Mutating a minibinder against glycerophosphoryl diester phosphodiesterase

The target was glycerophosphoryl diester phosphodiesterase from Pseudomonadota.

Target sequence: MPRGLLLDTLWSGWLETALTLDCIAVVCNQDLWDGSSVTQARSAGLRLLAYTVNDEWAAQRLTALGIDGIITDRVDLFAPAAG

Starting binder: GNVREVLFEVLLLKLKEEDGKLKSLSVLVRFRDENGEERTRVVDVDLSREEEVVEVEGFRVSFRRGSSPSTYYIVVERERDGKVVKKLIKLNLS

Co-folded model of the target and the binder:
């Protein structure tokens, strides 16, 4: 079953490890995503997720960077409206 | 209040796609049990069903598709002593 690599830091060899383990996603602290880290993970074909995103401004920044998903406490801000 | 007693962490552990559609995922939850001990559980969600709710040790995991075909919402909820905490995984797999 395809798996994600969970990162709290971008330690040396994180990308190579994800590829060696046949990961399909990287889930990391939102502060670790920037143009460089996104470009590296995206060019490797990985899905990119961020945690914990509780601010709409932060979510907009991550969307502009091309992040595929967020983990959030703010269900009220990010869940769909009914109907 | 007892906010700390109901808190938990949720992580995406595994994800399977076919043709840009999410087929399944595994969510890891980390929490403290009634004795204060840290526990983890893996919840597997199969999106081949129209709607699914999975309950494990006081957790409820549900999913919904968004109005966009590539958007998915997975809600993880814990209820304890009348307190409810929710977390959301929002995915856009375009």
């Amino acid at each position: 079953m395809p798996r994600g690599l969970l990162l709290d830091t971008l330690w040396s060899g994180w990308l190579e490890t994800a590829l060696t383990l046949d990961c399909i996603a990287v889930v990391c602290n939102q502060d670790l995503w920037d143009g460089s880290s996104v470009t590296q993970a995206r060019s490797a074909g990985l899905r990119l997720l961020a945690y914990t995103v509780n601010d709409e401004w932060a979510a907009q920044r991550l969307t502009a960077l091309g992040i595929d998903g967020i983990i959030t406490d703010r269900v009220d801000l990010f869940a769909p409206a009914a109907g | 209040g007892n906010v700390r007693e109901v808190l938990f962490e949720v992580l995406l552990l595994k994800l399977k796609e076919e043709d840009g559609k999410l087929k399944s995922l595994s969510v890891l939850v980390r929490f403290r049990d009634e004795n204060g001990e840290e526990r983890t559980r893996v919840v597997d969600v199969d999106l081949s069903r129209e709607e699914e709710v999975v309950e494990v040790e006081g957790f409820r995991v549900s999913f919904r598709r968004g109005s966009s075909p590539s958007t998915y919402y997975i809600v993880v909820e814990r209820e304890r002593d009348g307190k409810v905490v929710k977390k959301l995984i929002k995915l856009n797999l375009s």

All structures and binding changes here were predicted by a computational model, and none was measured.

The first variant carried I89Y, in binder strand 7. For binding to the target, it was predicted to be strongly detrimental. Y89 lay against target I71, as I89 had. Binder K87 and L88 picked up contacts with target I71 and V75, but binder L12 lost target L49, and the salt bridge from binder E17 to target R47 broke. The bulky ring may have shifted the binder's seating. The starting sequence remained the working design.

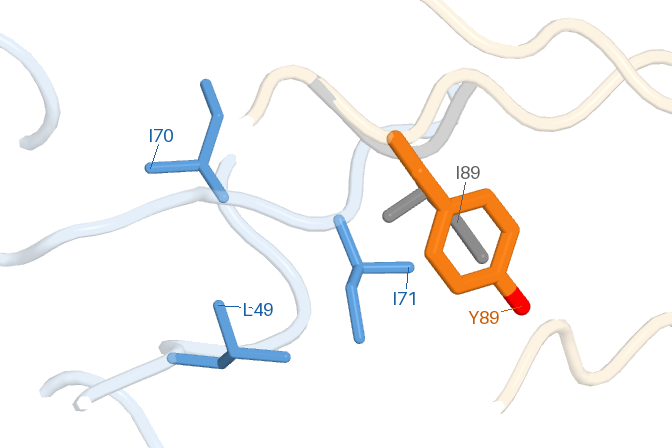
I89Y near target L49, I70 and I71, with the old side chain gray, the new one orange and target residues blue. Dashes in these pictures mark polar contacts in a single prediction; a bond that most other predictions lack is treated as absent in the text.

L93W, in the binder's C-terminal loop, was likely an improvement. L93 had rested on target R47, and W93 touched both R47 and D68. A broad indole ring can lie along an arginine side chain, and it plausibly covered this partly polar surface better than leucine. L93W was carried into the working design.

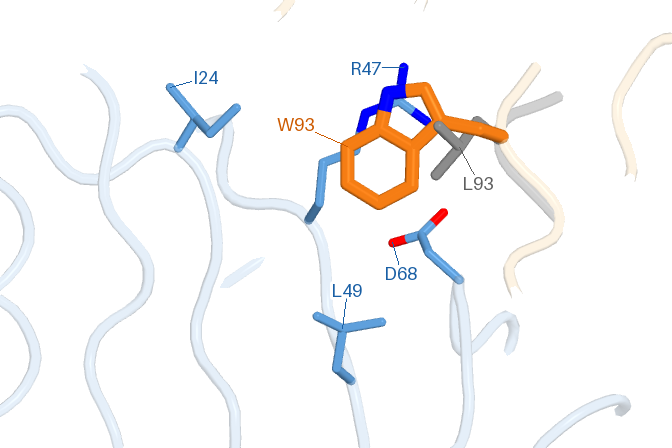
L93W with target I24, R47, L49 and D68.

For the variant combining L11F in strand 1 and K87E in strand 7, the predicted interface bound worse. F11 settled against target L6, which L11 had only grazed in the working design. E87 replaced a salt bridge to target D73 with two negative charges close together. Repulsion seemed the likelier cause, though the mutations were not separated. Both were dropped.

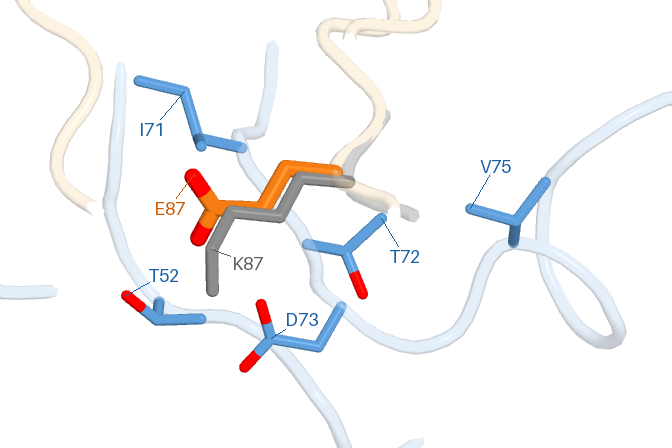
K87E with target T52, I71, T72, D73 and V75.

The modeled complex suggested that L15F, in strand 1, left binding about level with the working design. L15 had contacted target I24, and F15 also reached A25 and L49. Binder W93 traded target D68 for I24, while binder I89 lost target I71. Gains and losses may have canceled, and the mutation was set aside.

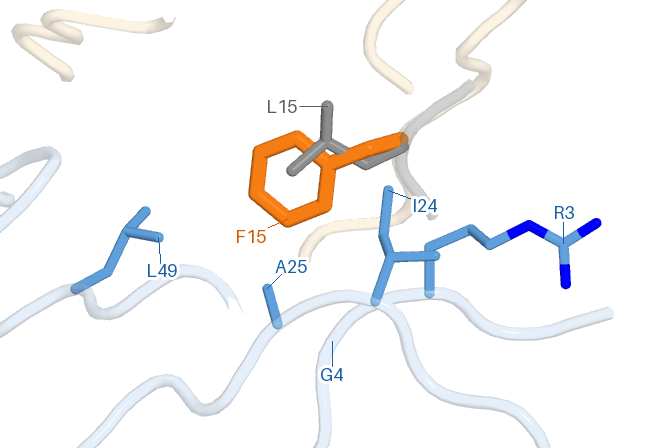
L15F with target R3, G4, I24, A25 and L49.

Pairing L15F with the loop mutation L7R was predicted to benefit binding. F15 sat on target I24 and A25 and made a backbone hydrogen bond to target P2. As before, binder W93 moved from D68 to I24, and I89 lost I71. Since L15F alone had been neutral, L7R appeared to matter in this combination. The contacts did not explain how, as neither L7 nor R7 touched the target consistently. The working design now held L7R, L15F and L93W.

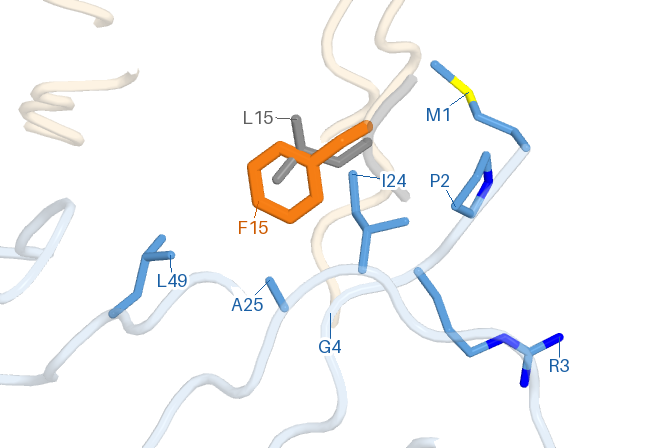
L15F in the variant with L7R, beside target M1, P2, R3, G4, I24, A25 and L49.

K90L in strand 7, together with S94N at the C-terminus, was likely a wash. L90 kept the backbone hydrogen bond to target I70 and added packing against it, while N94 kept the backbone bond to target R47. Binder L88 lost target V75. Main-chain bonds can survive a change of side chain, which may explain the tolerance. Neither mutation was kept.

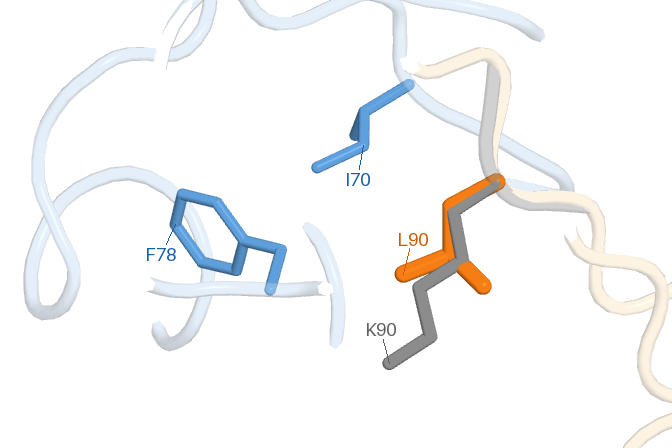
K90L with target I70 and F78.

For the W93F variant, the modeled interface bound worse. W93 had contacted target I24 and R47, whereas F93 contacted R47, L49 and D68. Binder I89 regained target I71, but binder F15 lost its backbone bond to P2. Tryptophan had now outperformed both leucine and phenylalanine, suggesting that the size and shape of its ring mattered more than how many residues it touched. W93 stayed.

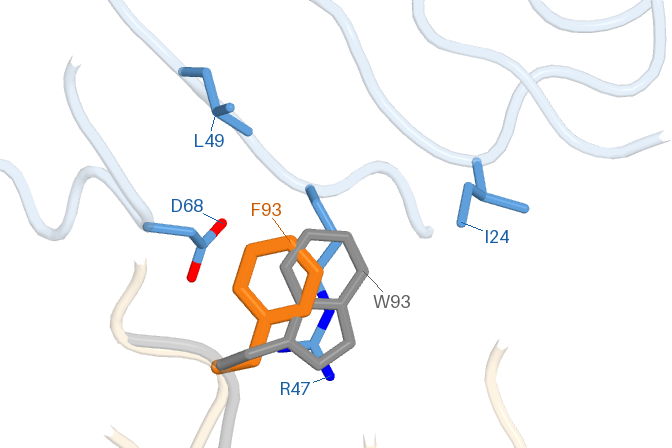
W93F with target I24, R47, L49 and D68.

Modeling suggested that F15H in strand 1 with K86T in strand 7 loosened binding relative to the working design. H15 retained target I24 but lost A25 and the backbone bond to P2. Binder K14 lost target M1, L91 lost L49, and W93 slipped from I24 back to D68. Position 86 only brushed target D73 and V75 with either side chain. A polar histidine on a hydrophobic patch was the more plausible cause, but it was not tested alone. The pair was discarded.

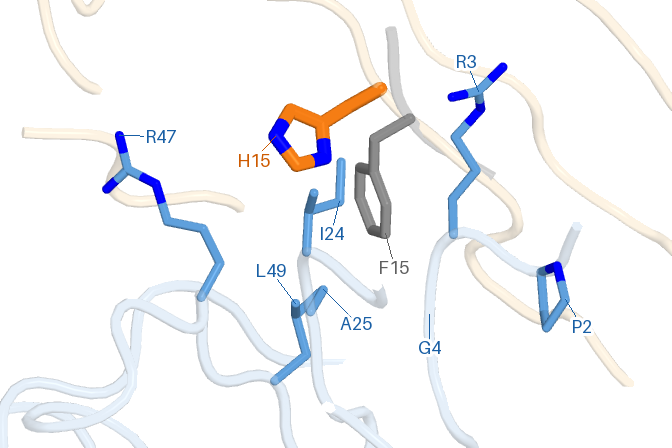
F15H with target P2, R3, G4, I24, A25, R47 and L49.

For binding to the target, L12M in strand 1 with V75E in strand 6 was predicted to be neutral. L12 had skimmed target R3 and G4, and M12 made no lasting contact. Binder E75 leaned on the target's own V75, which the valine had scarcely reached, and binder V10 gained target I71. These contacts were probably peripheral. The working design was unchanged.

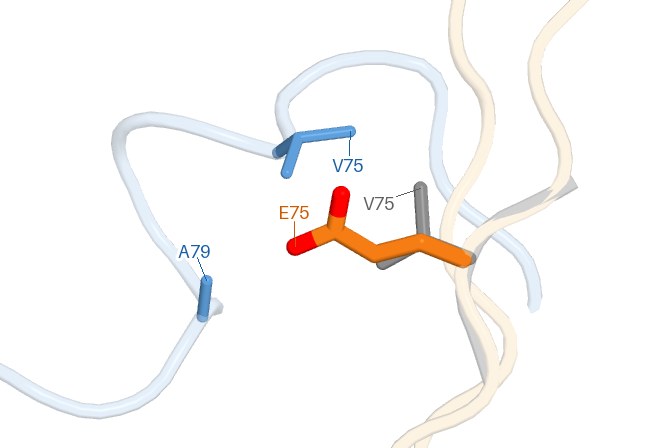
Binder V75E with target V75 and A79.

K90L by itself likely made little difference. Leucine again preserved the backbone bond to target I70 and added a hydrophobic contact there. The main chain seemed to do the useful work at this position, and K90 was retained.

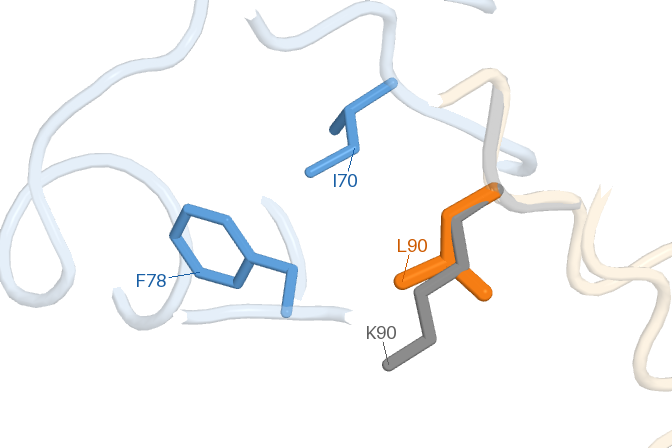
K90L alone, with target I70 and F78.

With K87W and K90Y, both in strand 7, the interface was predicted to bind worse. W87 spread over target T52, I71, T72 and D73 but gave up the salt bridge to D73. Y90 kept the backbone bond to target I70 and packed against it. Binder I89 regained I71, and L88 lost V75. Both variants lacking K87 had fared worse, suggesting that its charge mattered, although each carried a second mutation. Both lysines stayed.

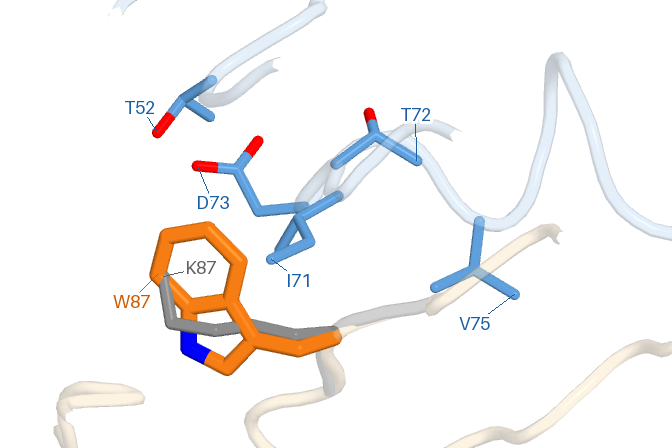
K87W with target T52, I71, T72, D73 and V75.

The modeled complex suggested that G1N, at the binder's N-terminus, did not appreciably change binding. Neither glycine nor asparagine held a contact with the target, and the mutation was not adopted.

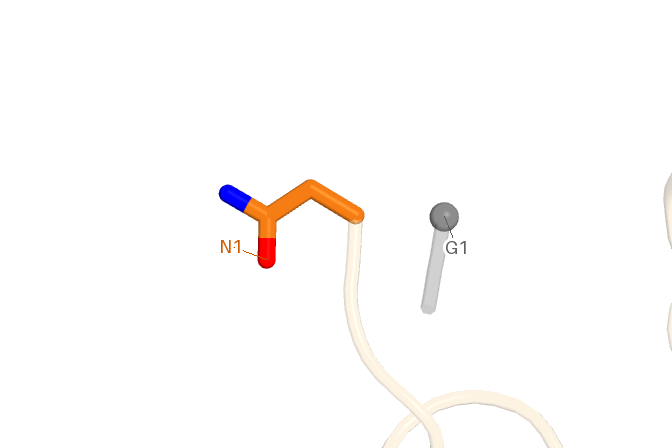
G1N, with no target residue near enough to draw.

N2L, in the same loop, was also predicted to be neutral for binding. This position stayed clear of the target before and after, leaving leucine no target surface to cover. N2 was kept.

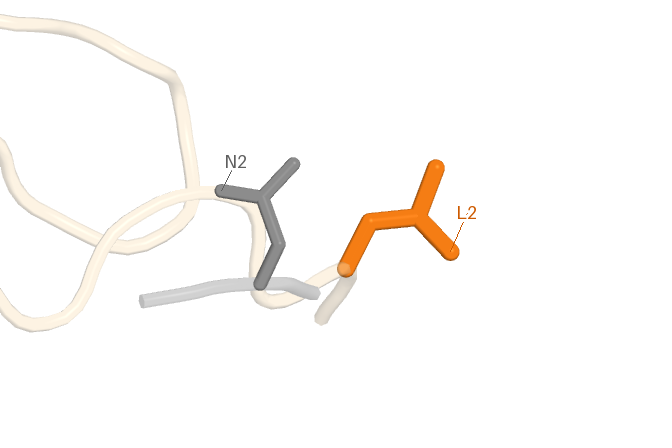
N2L, with the old binder overlaid on the new pose and no target residue near enough to draw.

S94N on its own was likely a wash. Serine and asparagine made the same backbone hydrogen bond to target R47, so the side chain apparently contributed little. S94 remained.

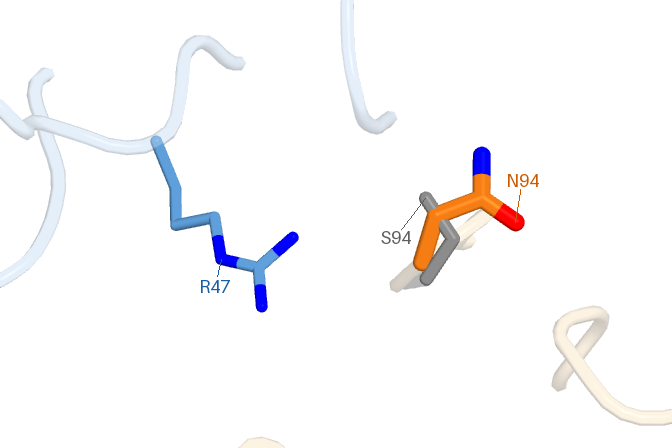
S94N with target R47.

For the variant with E17Q in strand 1 and L88F in strand 7, the predicted interface bound far worse. Q17 still touched target I24 but, being uncharged, lost the salt bridge to R47. F88 kept leucine's backbone bond to target T72 and its contacts with T72, V75, F78 and A79. Binder Y73 lost target A79, while I89 regained I71. The same salt bridge had broken with I89Y, the other large setback, though crowding by F88 could also have contributed. Neither mutation was carried forward.

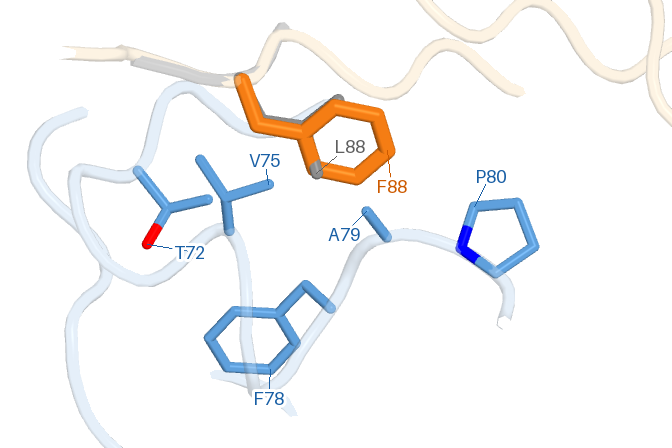
L88F with target T72, V75, F78, A79 and P80.

The model suggested that Y72F, in strand 6, left binding about the same as in the working design. Neither ring made steady contact with the target, so the hydroxyl had no evident interface role. Y72 was retained.

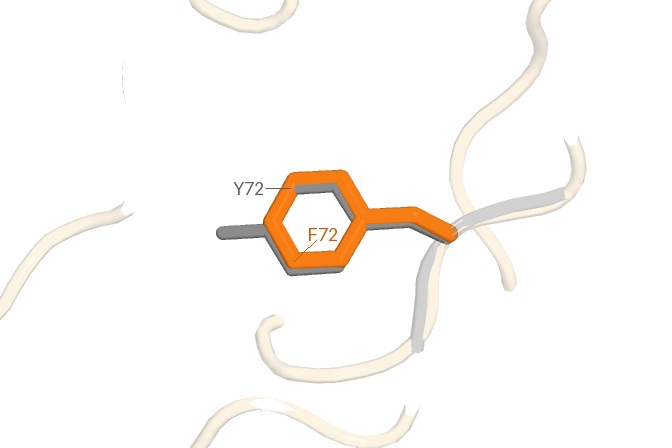
Y72F, with no target residue near enough to draw.

The best design overall carried L7R, L15F and L93W. It was predicted to bind better than the start, with a confidently modeled interface.

Final binder: GNVREVRFEVLLLKFKEEDGKLKSLSVLVRFRDENGEERTRVVDVDLSREEEVVEVEGFRVSFRRGSSPSTYYIVVERERDGKVVKKLIKLNWS

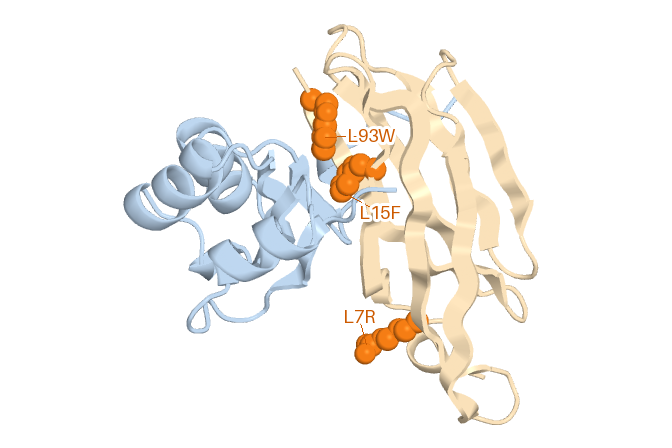
The final complex, with the target pale blue, the binder pale orange and the side chains that differ from the start as orange spheres.

For this target, the predictions favored a binder held by backbone hydrogen bonds along two strands. Binder L13 and F15 paired with target G4 and P2, and binder L88, K90 and N92 paired with target T72, I70 and D68. The side chains at 90 and 94 tolerated the swaps tried.

The clearest preference was tryptophan at binder 93, against target R47 and near I24. Position 15 appeared to suit a hydrophobic residue on target I24, with phenylalanine helping only alongside R7. Binder L88 on target V75, F78 and A79, L91 on L49, and Y73 on A79 and P80 supplied further packing. The predictions also favored keeping an acid at binder 17 opposite target R47 and a base at 87 opposite target D73, though neither was mutated alone.

They argued against tyrosine at 89 and against leucine or phenylalanine in place of W93. On evidence from paired mutations, they also disfavored histidine at 15, phenylalanine at 88 and an acid facing D73. Added contacts did not reliably improve predicted binding, and every variant that lost a salt bridge fared worse.